User: A phenylalanine sits on a strand in the middle of this site, with a tyrosine, a valine and several lysines nearby. The target is the T9SS type A sorting domain-containing protein from Formosa undariae, and the binder is an antibody Fv.

Target: PVPAKNTLNIKGITKDTTVQIYNITGALVQSTAIRVNAAAIDTSSLNSGIYFIKIENTVKKFVINK

Starting design: VH: QVQLVQSGAEVKKPGASVKLSCKASGYSFGINFFHWVRQAPGQSLEWLGWILLQLDYTQYSQKFQDRVTITRDTSARTSYMELSSLRSGDTAVYFCARNEPIPKRYLILYWGKGTLVTVSS VL: DIQMTQSPDSLAVSLGERATINCKSSQSLFDSNFGQNGLAWYQQKPGQPPKVLIYWASNRLSGVPDRFSASGSGTDFTLTISSLQAADVAVYYCHQLITPVSTFGQGTKVEIK

Predicted structure:
């Protein structure tokens, strides 16, 4: 996937839920409430690096490159 | 609290492979990184690598990357570590450890009891 | 990879006296996401797995006696046992988790003099 900078695009949000972002060591660096049909997550506070996003039971890797 | 249950002791000959398991007995908040670390008798801790249980994503020690394979079974909350081409210097206790939450962050490891692997002819 | 070097390799201290263990990293351990140094201290007694004492360079984990304290930042870190007890005989390791490759110091054996 294309590295993100300040915004991470998302899909498939079917209910209000919480997004959790973890760094490469597994530490929680961001927890954000989002609404159904949300299309993006604000990642402006994250430094460059590899991260993992967890939404409910789904976990995916993404990269911030600034 | 989180308990990590490791498979039993193994005795192997040089040149063989060993596959060890580590199962988490309960749920942990967040994502689950399983680390594998070994300790030869009287020696320091030596990190082998980690796997993120929820993804097929691993990081290996450069020293061991050609001989170590770390895998997972997410539904069983289990990580496996396989070390190939065993030699006498691989005799050690092999620990698994998992990142665990402390207040709101994951910055520490909680350890299993370890599995003794003995490599001798 | 970040190299972690402990000193001394071994330390003999009389009961009730202070034990001081140093850990130096080859690169800064400051993690801007946390505003903290990503260093932990572990205690390992014979025949047991390591057990965490300190996280984020200076924070004592709940249940760890207050005679254990730690300080430091950047590349230089210290673990102090203010009044050594028999139960504190162990090997102590520093450990960094700010990079994908996890690294440990070589360990410091603490003994009663």
């Amino acid at each position: 996937p294309v590295p993100a900078k300040n915004t991470l695009n998302i899909k498939g949000i079917t209910k209000d839920t919480t997004v959790q972002i973890y760094n490469i060591t597994g530490a929680l660096v961001q927890s954000t409430a989002i609404r159904v049909n949300a299309a993006a997550i604000d990642t402006s506070s994250l430094n460059s690096g590899i991260y993992f996003i967890k939404i409910e039971n789904t976990v995916k890797k993404f990269v911030i490159n600034k | 609290q989180v308990q990590l249950v490791q498979s039993g002791a193994e005795v192997k000959k040089p040149g063989a492979s060993v596959k060890l398991s580590c199962k988490a007995s309960g749920y942990s908040f967040g994502i689950n990184f399983f680390h594998w670390v070994r300790q030869a008798p009287g020696q320091s801790l030596e990190w082998l690598g980690w796997i993120l249980l929820q993804l097929d994503y691993t990081q290996y020690s450069q020293k061991f990357q050609d001989r170590v394979t770390i895998t997972r079974d997410t539904s069983a909350r289990t990580s496996y570590m396989e070390l190939s081409s065993l030699r006498s210097g691989d005799t050690a206790v092999y620990f698994c450890a998992r990142n665990e939450p402390i207040p709101k962050r994951y910055l520490i490891l909680y350890w299993g009891k370890g599995t003794l692997v003995t490599v001798s002819s | 990879d970040i190299q972690m070097t402990q000193s001394p390799d071994s330390l003999a201290v009389s009961l009730g006296e202070r034990a001081t263990i140093n850990c130096k990293s080859s690169q800064s351990l400051f993690d801007s996401n946390f505003g903290q140094n990503g260093l932990a201290w572990y205690q390992q007694k014979p025949g047991q797995p390591p057990k965490v004492l300190i996280y984020w360079a200076s924070n004592r984990l709940s249940g760890v006696p207050d005679r254990f304290s730690a300080s430091g930042s950047g590349t230089d870190f210290t673990l102090t046992i203010s009044s050594l007890q028999a139960a504190d005989v162990a090997v102590y390791y520093c450990h960094q988790l700010i990079t994908p490759v996890s690294t440990f110091g070589q360990g410091t054996k603490v003994e009663i003099k």

How do they meet?

Reply: Every structure and outcome here is a computed prediction, untested by experiment. Numbering is sequential along each chain; H: and L: mark the binder's heavy and light chains, and target residues have no prefix.

That phenylalanine, F52, is surrounded by H:I31, H:F33, H:L52, H:L55 and H:Y57. Both chains also contact the stretch from I24 to V29.

User: What do the replacements H:L55G and L:P100L do?

Reply: This candidate ranks worse than the parent sequence, meaning the best design so far. Glycine gives up the leucine's contacts with F52, V59 and K60, and H:W50 loses I24. Those losses probably outweigh gains such as L:L100 reaching I50.

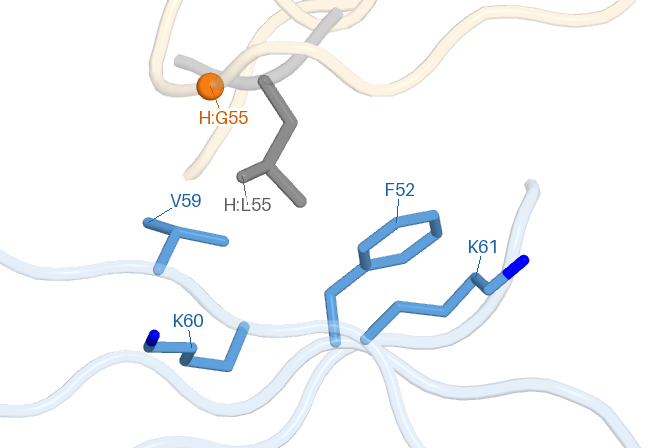
H:L55G beside F52, V59, K60 and K61, with the old side chain gray, the new residue orange and target residues blue. Throughout, dashed lines are the polar contacts of just the one model drawn; the description keeps to bonds found in a majority of the models.

User: How about H:I31Y with H:Y57L?

Reply: It comes out far behind in the prediction, with no reliable binding arrangement. H:I31 fits among Y22, F52, K54 and V59, where tyrosine may be too bulky. Removing the H:Y57 ring from F52 and K61 could also be responsible.

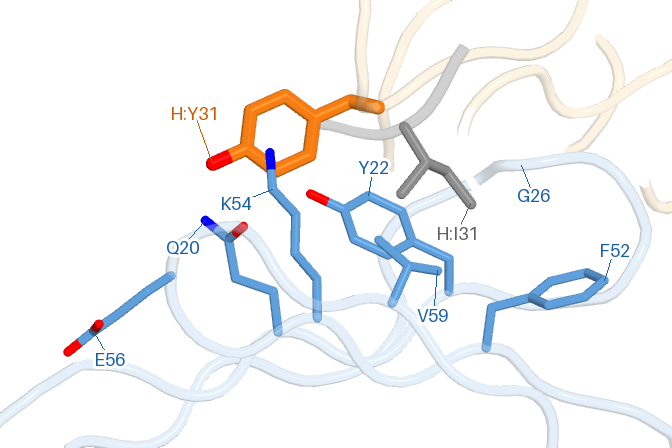
H:I31Y laid onto the parent sequence's pose, near Y22, F52, K54 and V59.

User: And H:F29S with H:Y106N?

Reply: The ranking is about level, so neither is kept. H:Y106 lies against G26 and A27, whereas asparagine hydrogen-bonds to T25. Elsewhere, H:G30 loses its backbone bond to K54 and H:F33 leaves I24, so gains and losses may cancel.

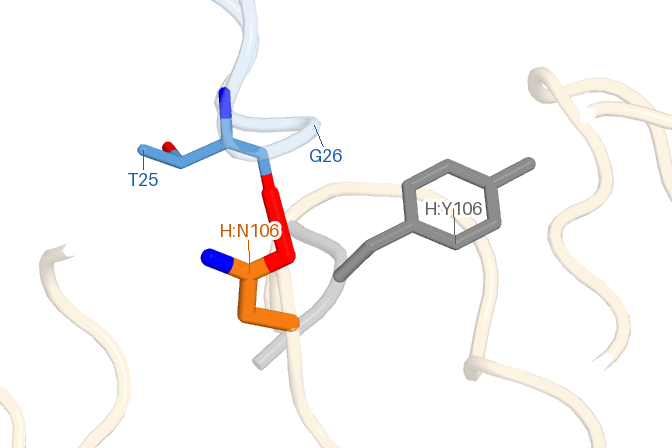
H:Y106N near T25 and G26, with the old binder laid onto the new pose.

User: What happens with H:L55V and H:Y57N?

Reply: They are predicted to impair binding severely, and the antibody's placement becomes uncertain. Both original residues cover F52 and between them reach V59 through K61. Shorter side chains, one of them polar, plausibly leave that surface underfilled.

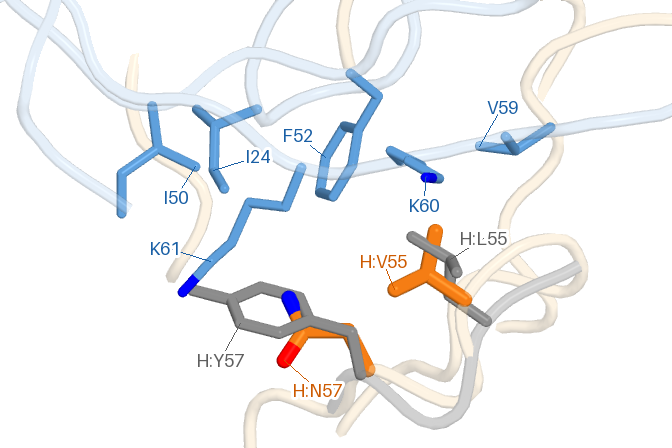
H:L55V and H:Y57N laid onto the parent sequence's pose, near F52, V59, K60 and K61.

User: How do H:Y106W and L:P100I fare?

Reply: They score far below the parent sequence, without a dependable pose. Both add bulk against one target loop, at G26 and A27 and at I24 respectively, so crowding is a possible cause.

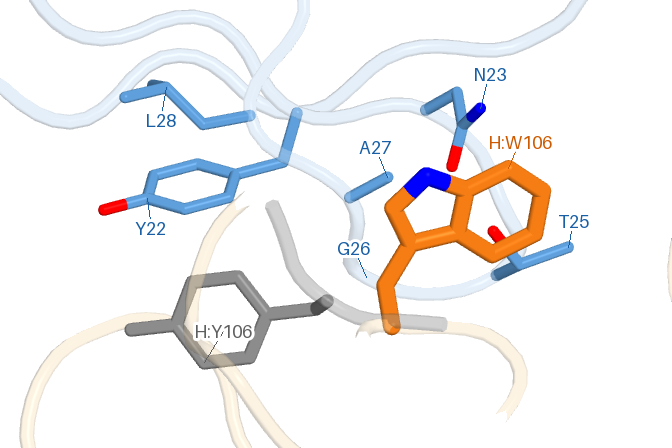
H:Y106W beside T25, G26, A27 and L28.

User: Suppose H:F29S and H:Y106N return alongside H:K104G and L:N33F?

Reply: That candidate ranks better, and all four replacements enter the parent sequence. L:F33 gives up the asparagine's hydrogen bond to N47 but keeps V29 and adds L46, hydrophobic partners suited to a phenyl ring. The backbone bond to K54 passes from H:G30 to H:S29, H:N106 bonds to T25, and H:G104 only grazes L28, as the lysine does. Since the returning pair makes little difference by itself, the new ring is a plausible contributor, though it is never tested alone.

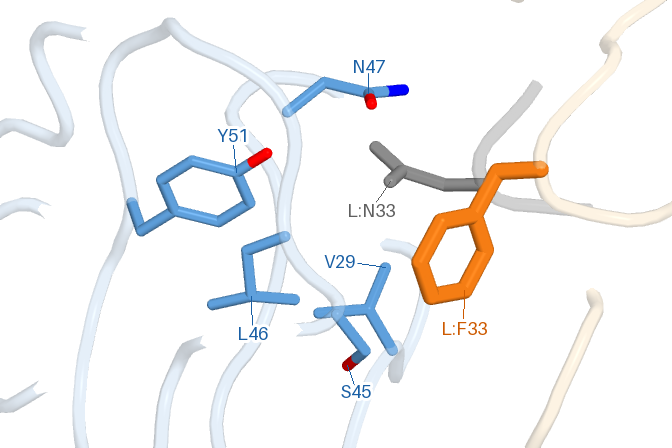
L:N33F beside V29, L46 and N47.

User: What about H:G30T and L:I98P?

Reply: They come out behind in the prediction. H:G30 brushes Y22 and K54, threonine brushes only K54, and either light-chain residue just skims T25. Such faint contacts don't explain the drop, though both replacements restrict the backbone.

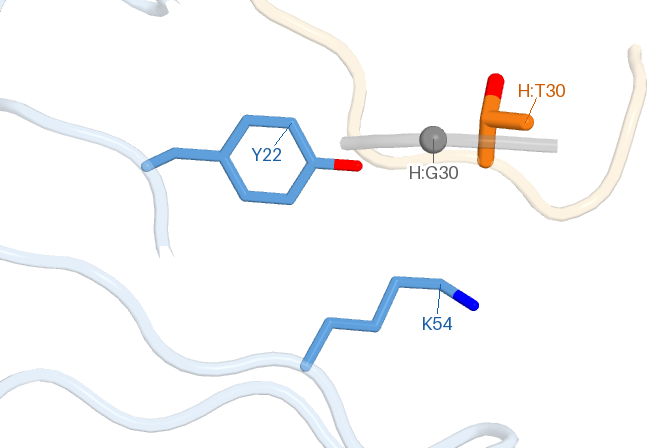
H:G30T near Y22 and K54.

User: And H:P103W with L:I98L?

Reply: This pair ranks far worse, and no trustworthy complex emerges. H:P103 rests against L28, so a large tryptophan might disturb both that contact and the shape of CDR-H3. L:I98 hardly reaches T25, but its replacement can't be excluded as a cause.

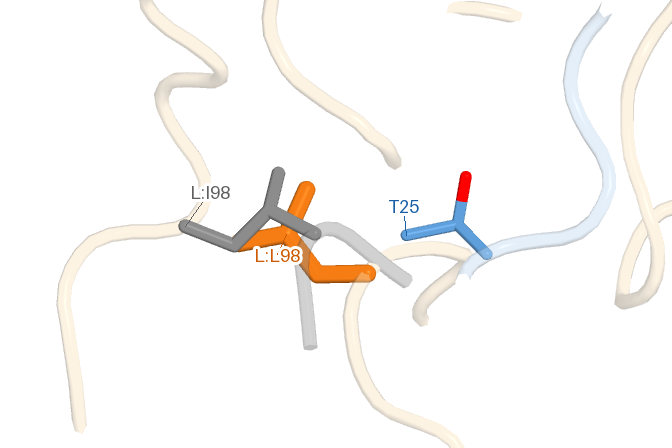
L:I98L near T25.

User: What comes of H:I31L and L:P100A?

Reply: They are predicted to improve binding, and both carry forward. H:L31 keeps Y22, K54 and V59, lets go of F52, and gains a hydrogen bond from its backbone to Y22. L:A100 maintains the proline's contact with I24. Leucine's different branching may seat CDR-H1 better, although the smaller alanine could matter too.

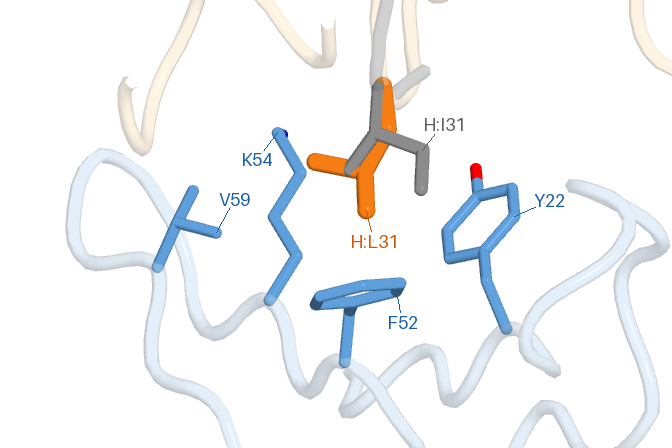
H:I31L among Y22, F52, K54 and V59.

User: How does the combination of H:W50F, H:N99R, H:N106S and L:S32L do?

Reply: It scores below the parent sequence. H:W50 lies against I24 and F52, while phenylalanine scarcely reaches I24, and L:L32 loses the serine's faint contact with N47. H:R99 gains a bond to the T25 backbone and H:S106 settles against A27, apparently without making up the difference.

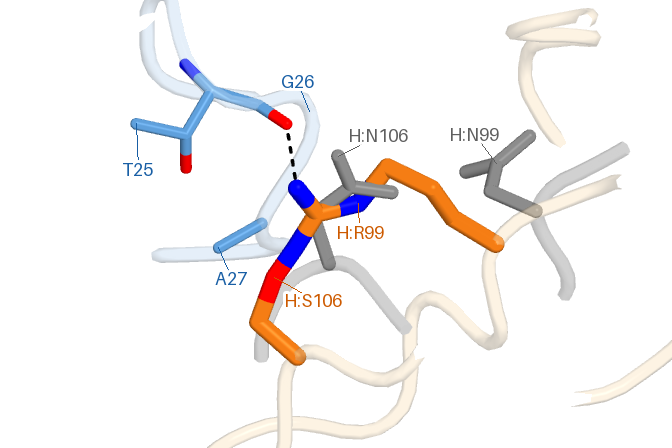
H:N99R and H:N106S beside T25, G26 and A27.

User: What about L:L97A with L:I98Y?

Reply: The pair is predicted to diminish binding. Alanine loses most of the leucine's contact with T25, and tyrosine remains as marginal there as isoleucine. The lost packing is a possible explanation.

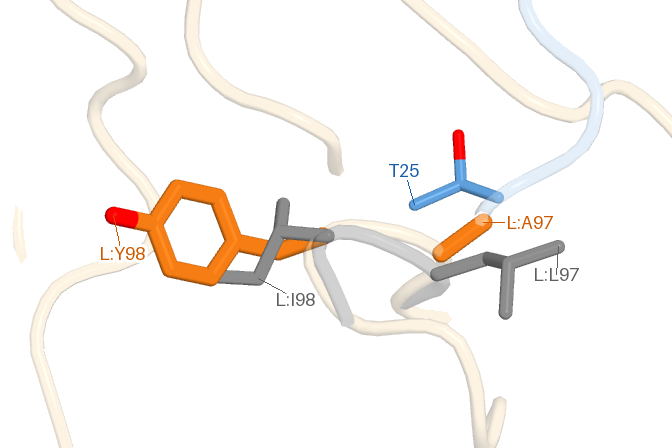
L:L97A and L:I98Y near T25.

User: And H:L31W, H:F33T, H:Q54L and L:I98L together?

Reply: They rank far worse. H:W31 contacts Y22, G26 and F52 but loses K54, V59 and the bond to Y22. H:T33 abandons the phenylalanine's contacts with G26 and F52, and H:W50 loses I24. The other two replacements leave their contacts unchanged, which points tentatively to CDR-H1.

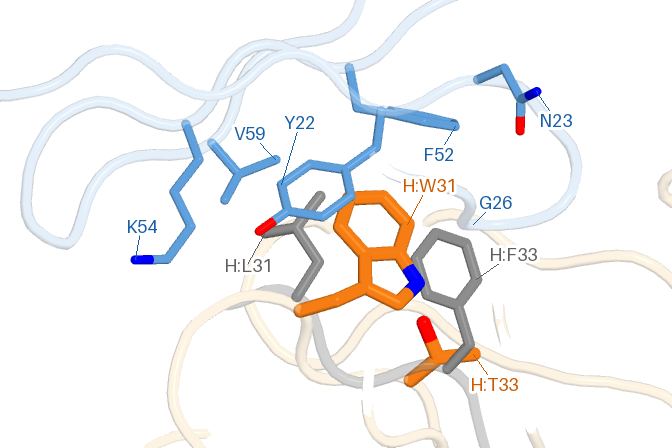
H:L31W and H:F33T near Y22, G26, F52, K54 and V59.

User: What do H:N32R and H:N99V do?

Reply: They come out ahead in the prediction and join the parent sequence. Neither H:N32 nor H:R32 holds a consistent target contact, H:V99 merely brushes T25 and G26 where asparagine brushes G26, and H:Y57 loses I24. The contacts don't account for this gain.

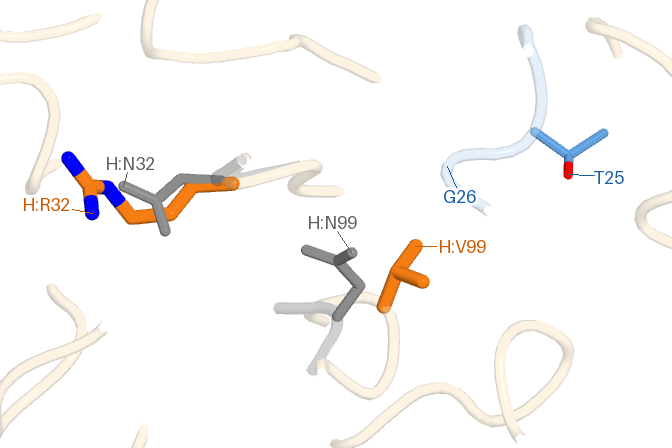
H:N99V and H:N32R, shown with T25 and G26.

User: How about L:A57G and L:S102F?

Reply: This candidate ranks worse. L:F102 gains a contact with T25 that serine lacks, while L:G57, like alanine, has no stable target partner. Further contacts appear with Y22, I24 and T25, so the decline is unexplained: more contact need not mean a better design.

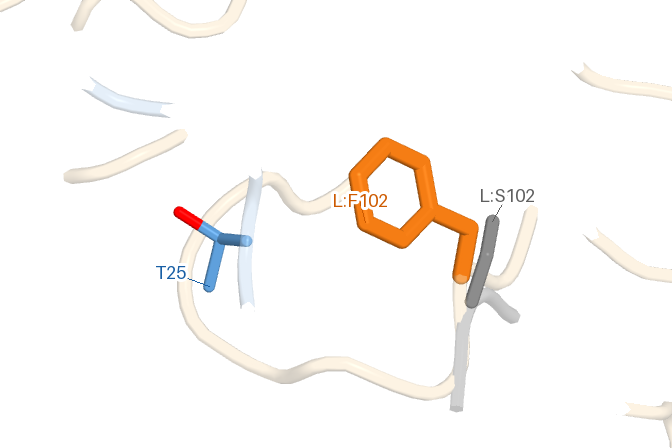
L:S102F beside T25.

User: What happens with H:G30P, H:L52M, H:Y57R and L:F33S?

Reply: They score far below the parent sequence, leaving the pose unresolved. H:L52 and H:Y57 both cover F52, and L:F33 covers V29 and L46. Losing two rings could be costly, as could placing arginine near the positive K61 or stiffening CDR-H1 with proline.

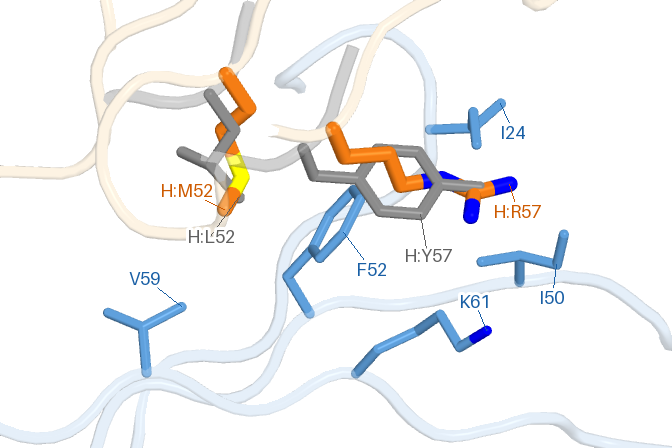
H:Y57R and H:L52M near I24, F52, V59 and K61.

User: And H:Q54E with L:L97P?

Reply: Predicted binding is essentially unchanged, and the parent sequence stays. Glutamate leans on V59 as glutamine does, perhaps because their shapes are similar. L:L97 by now only skims T25, as does proline. A new bond from H:N106 to the L28 backbone brings no evident net benefit.

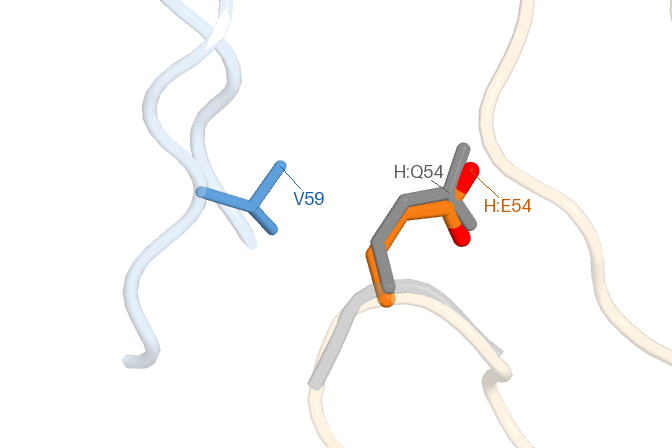
H:Q54E beside V59.

User: How do H:L55I and H:P101V fare?

Reply: They fall behind in the prediction. Isoleucine keeps F52 and V59 but loses the leucine's reach to K60 and K61, and the H:L31 bond to Y22 disappears. New contacts from H:V101 to L28 and H:N106 to T25 seem not to compensate.

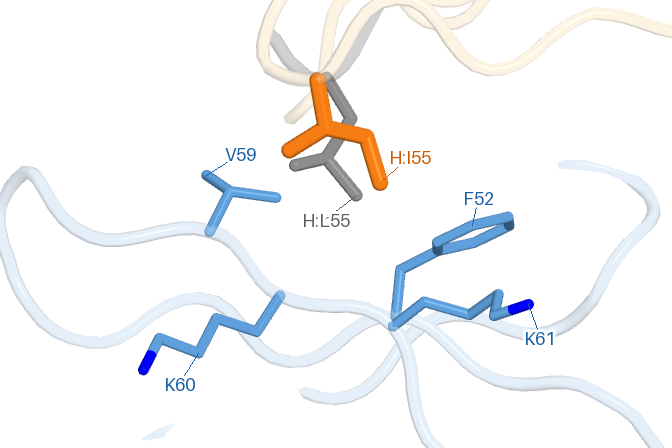
H:L55I beside F52, V59, K60 and K61.

User: Which design ranks best overall?

Reply: The one carrying H:F29S, H:I31L, H:N32R, H:N99V, H:K104G, H:Y106N, L:N33F and L:P100A. It ranks far better than the start, with a confidently predicted interface.

Final design: VH: QVQLVQSGAEVKKPGASVKLSCKASGYSSGLRFFHWVRQAPGQSLEWLGWILLQLDYTQYSQKFQDRVTITRDTSARTSYMELSSLRSGDTAVYFCARVEPIPGRNLILYWGKGTLVTVSS VL: DIQMTQSPDSLAVSLGERATINCKSSQSLFDSFFGQNGLAWYQQKPGQPPKVLIYWASNRLSGVPDRFSASGSGTDFTLTISSLQAADVAVYYCHQLITAVSTFGQGTKVEIK

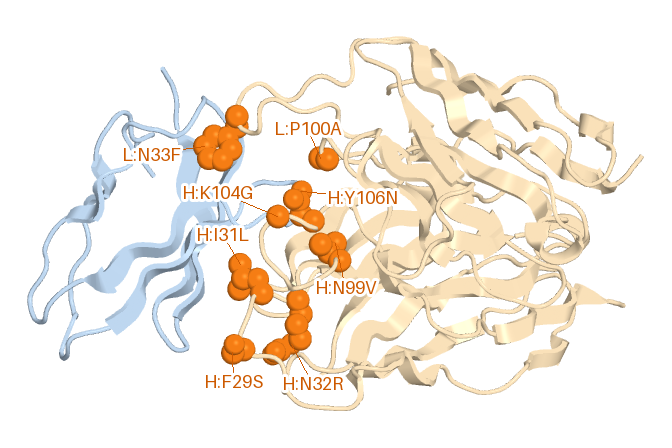
The whole final complex, with the target pale blue, the binder pale orange and side chains that differ from the start as orange spheres.

User: So what does this target want from a binder?

Reply: The predictions favor an aromatic and aliphatic cover over F52, made of H:F33, H:W50, H:L52, H:L55 and H:Y57, with the last two extending to K61. Beside it, they favor a medium-sized hydrophobic residue, H:L31, against Y22, K54 and V59, plus backbone bonds from H:S29 to K54 and H:L31 to Y22. Farther along, compact H:P103 meets L28, while the rings of L:F33 and L:F34 cover A27, V29 and L46.

Because replacements always come in groups, lessons about single positions remain inferences. Still, the predictions disfavor candidates that put large aromatics in place of H:L31 or H:P103, bulky aliphatics in place of L:A100, or shorter or beta-branched residues in place of H:L55. They also disfavor those that shrink or remove the rings around F52.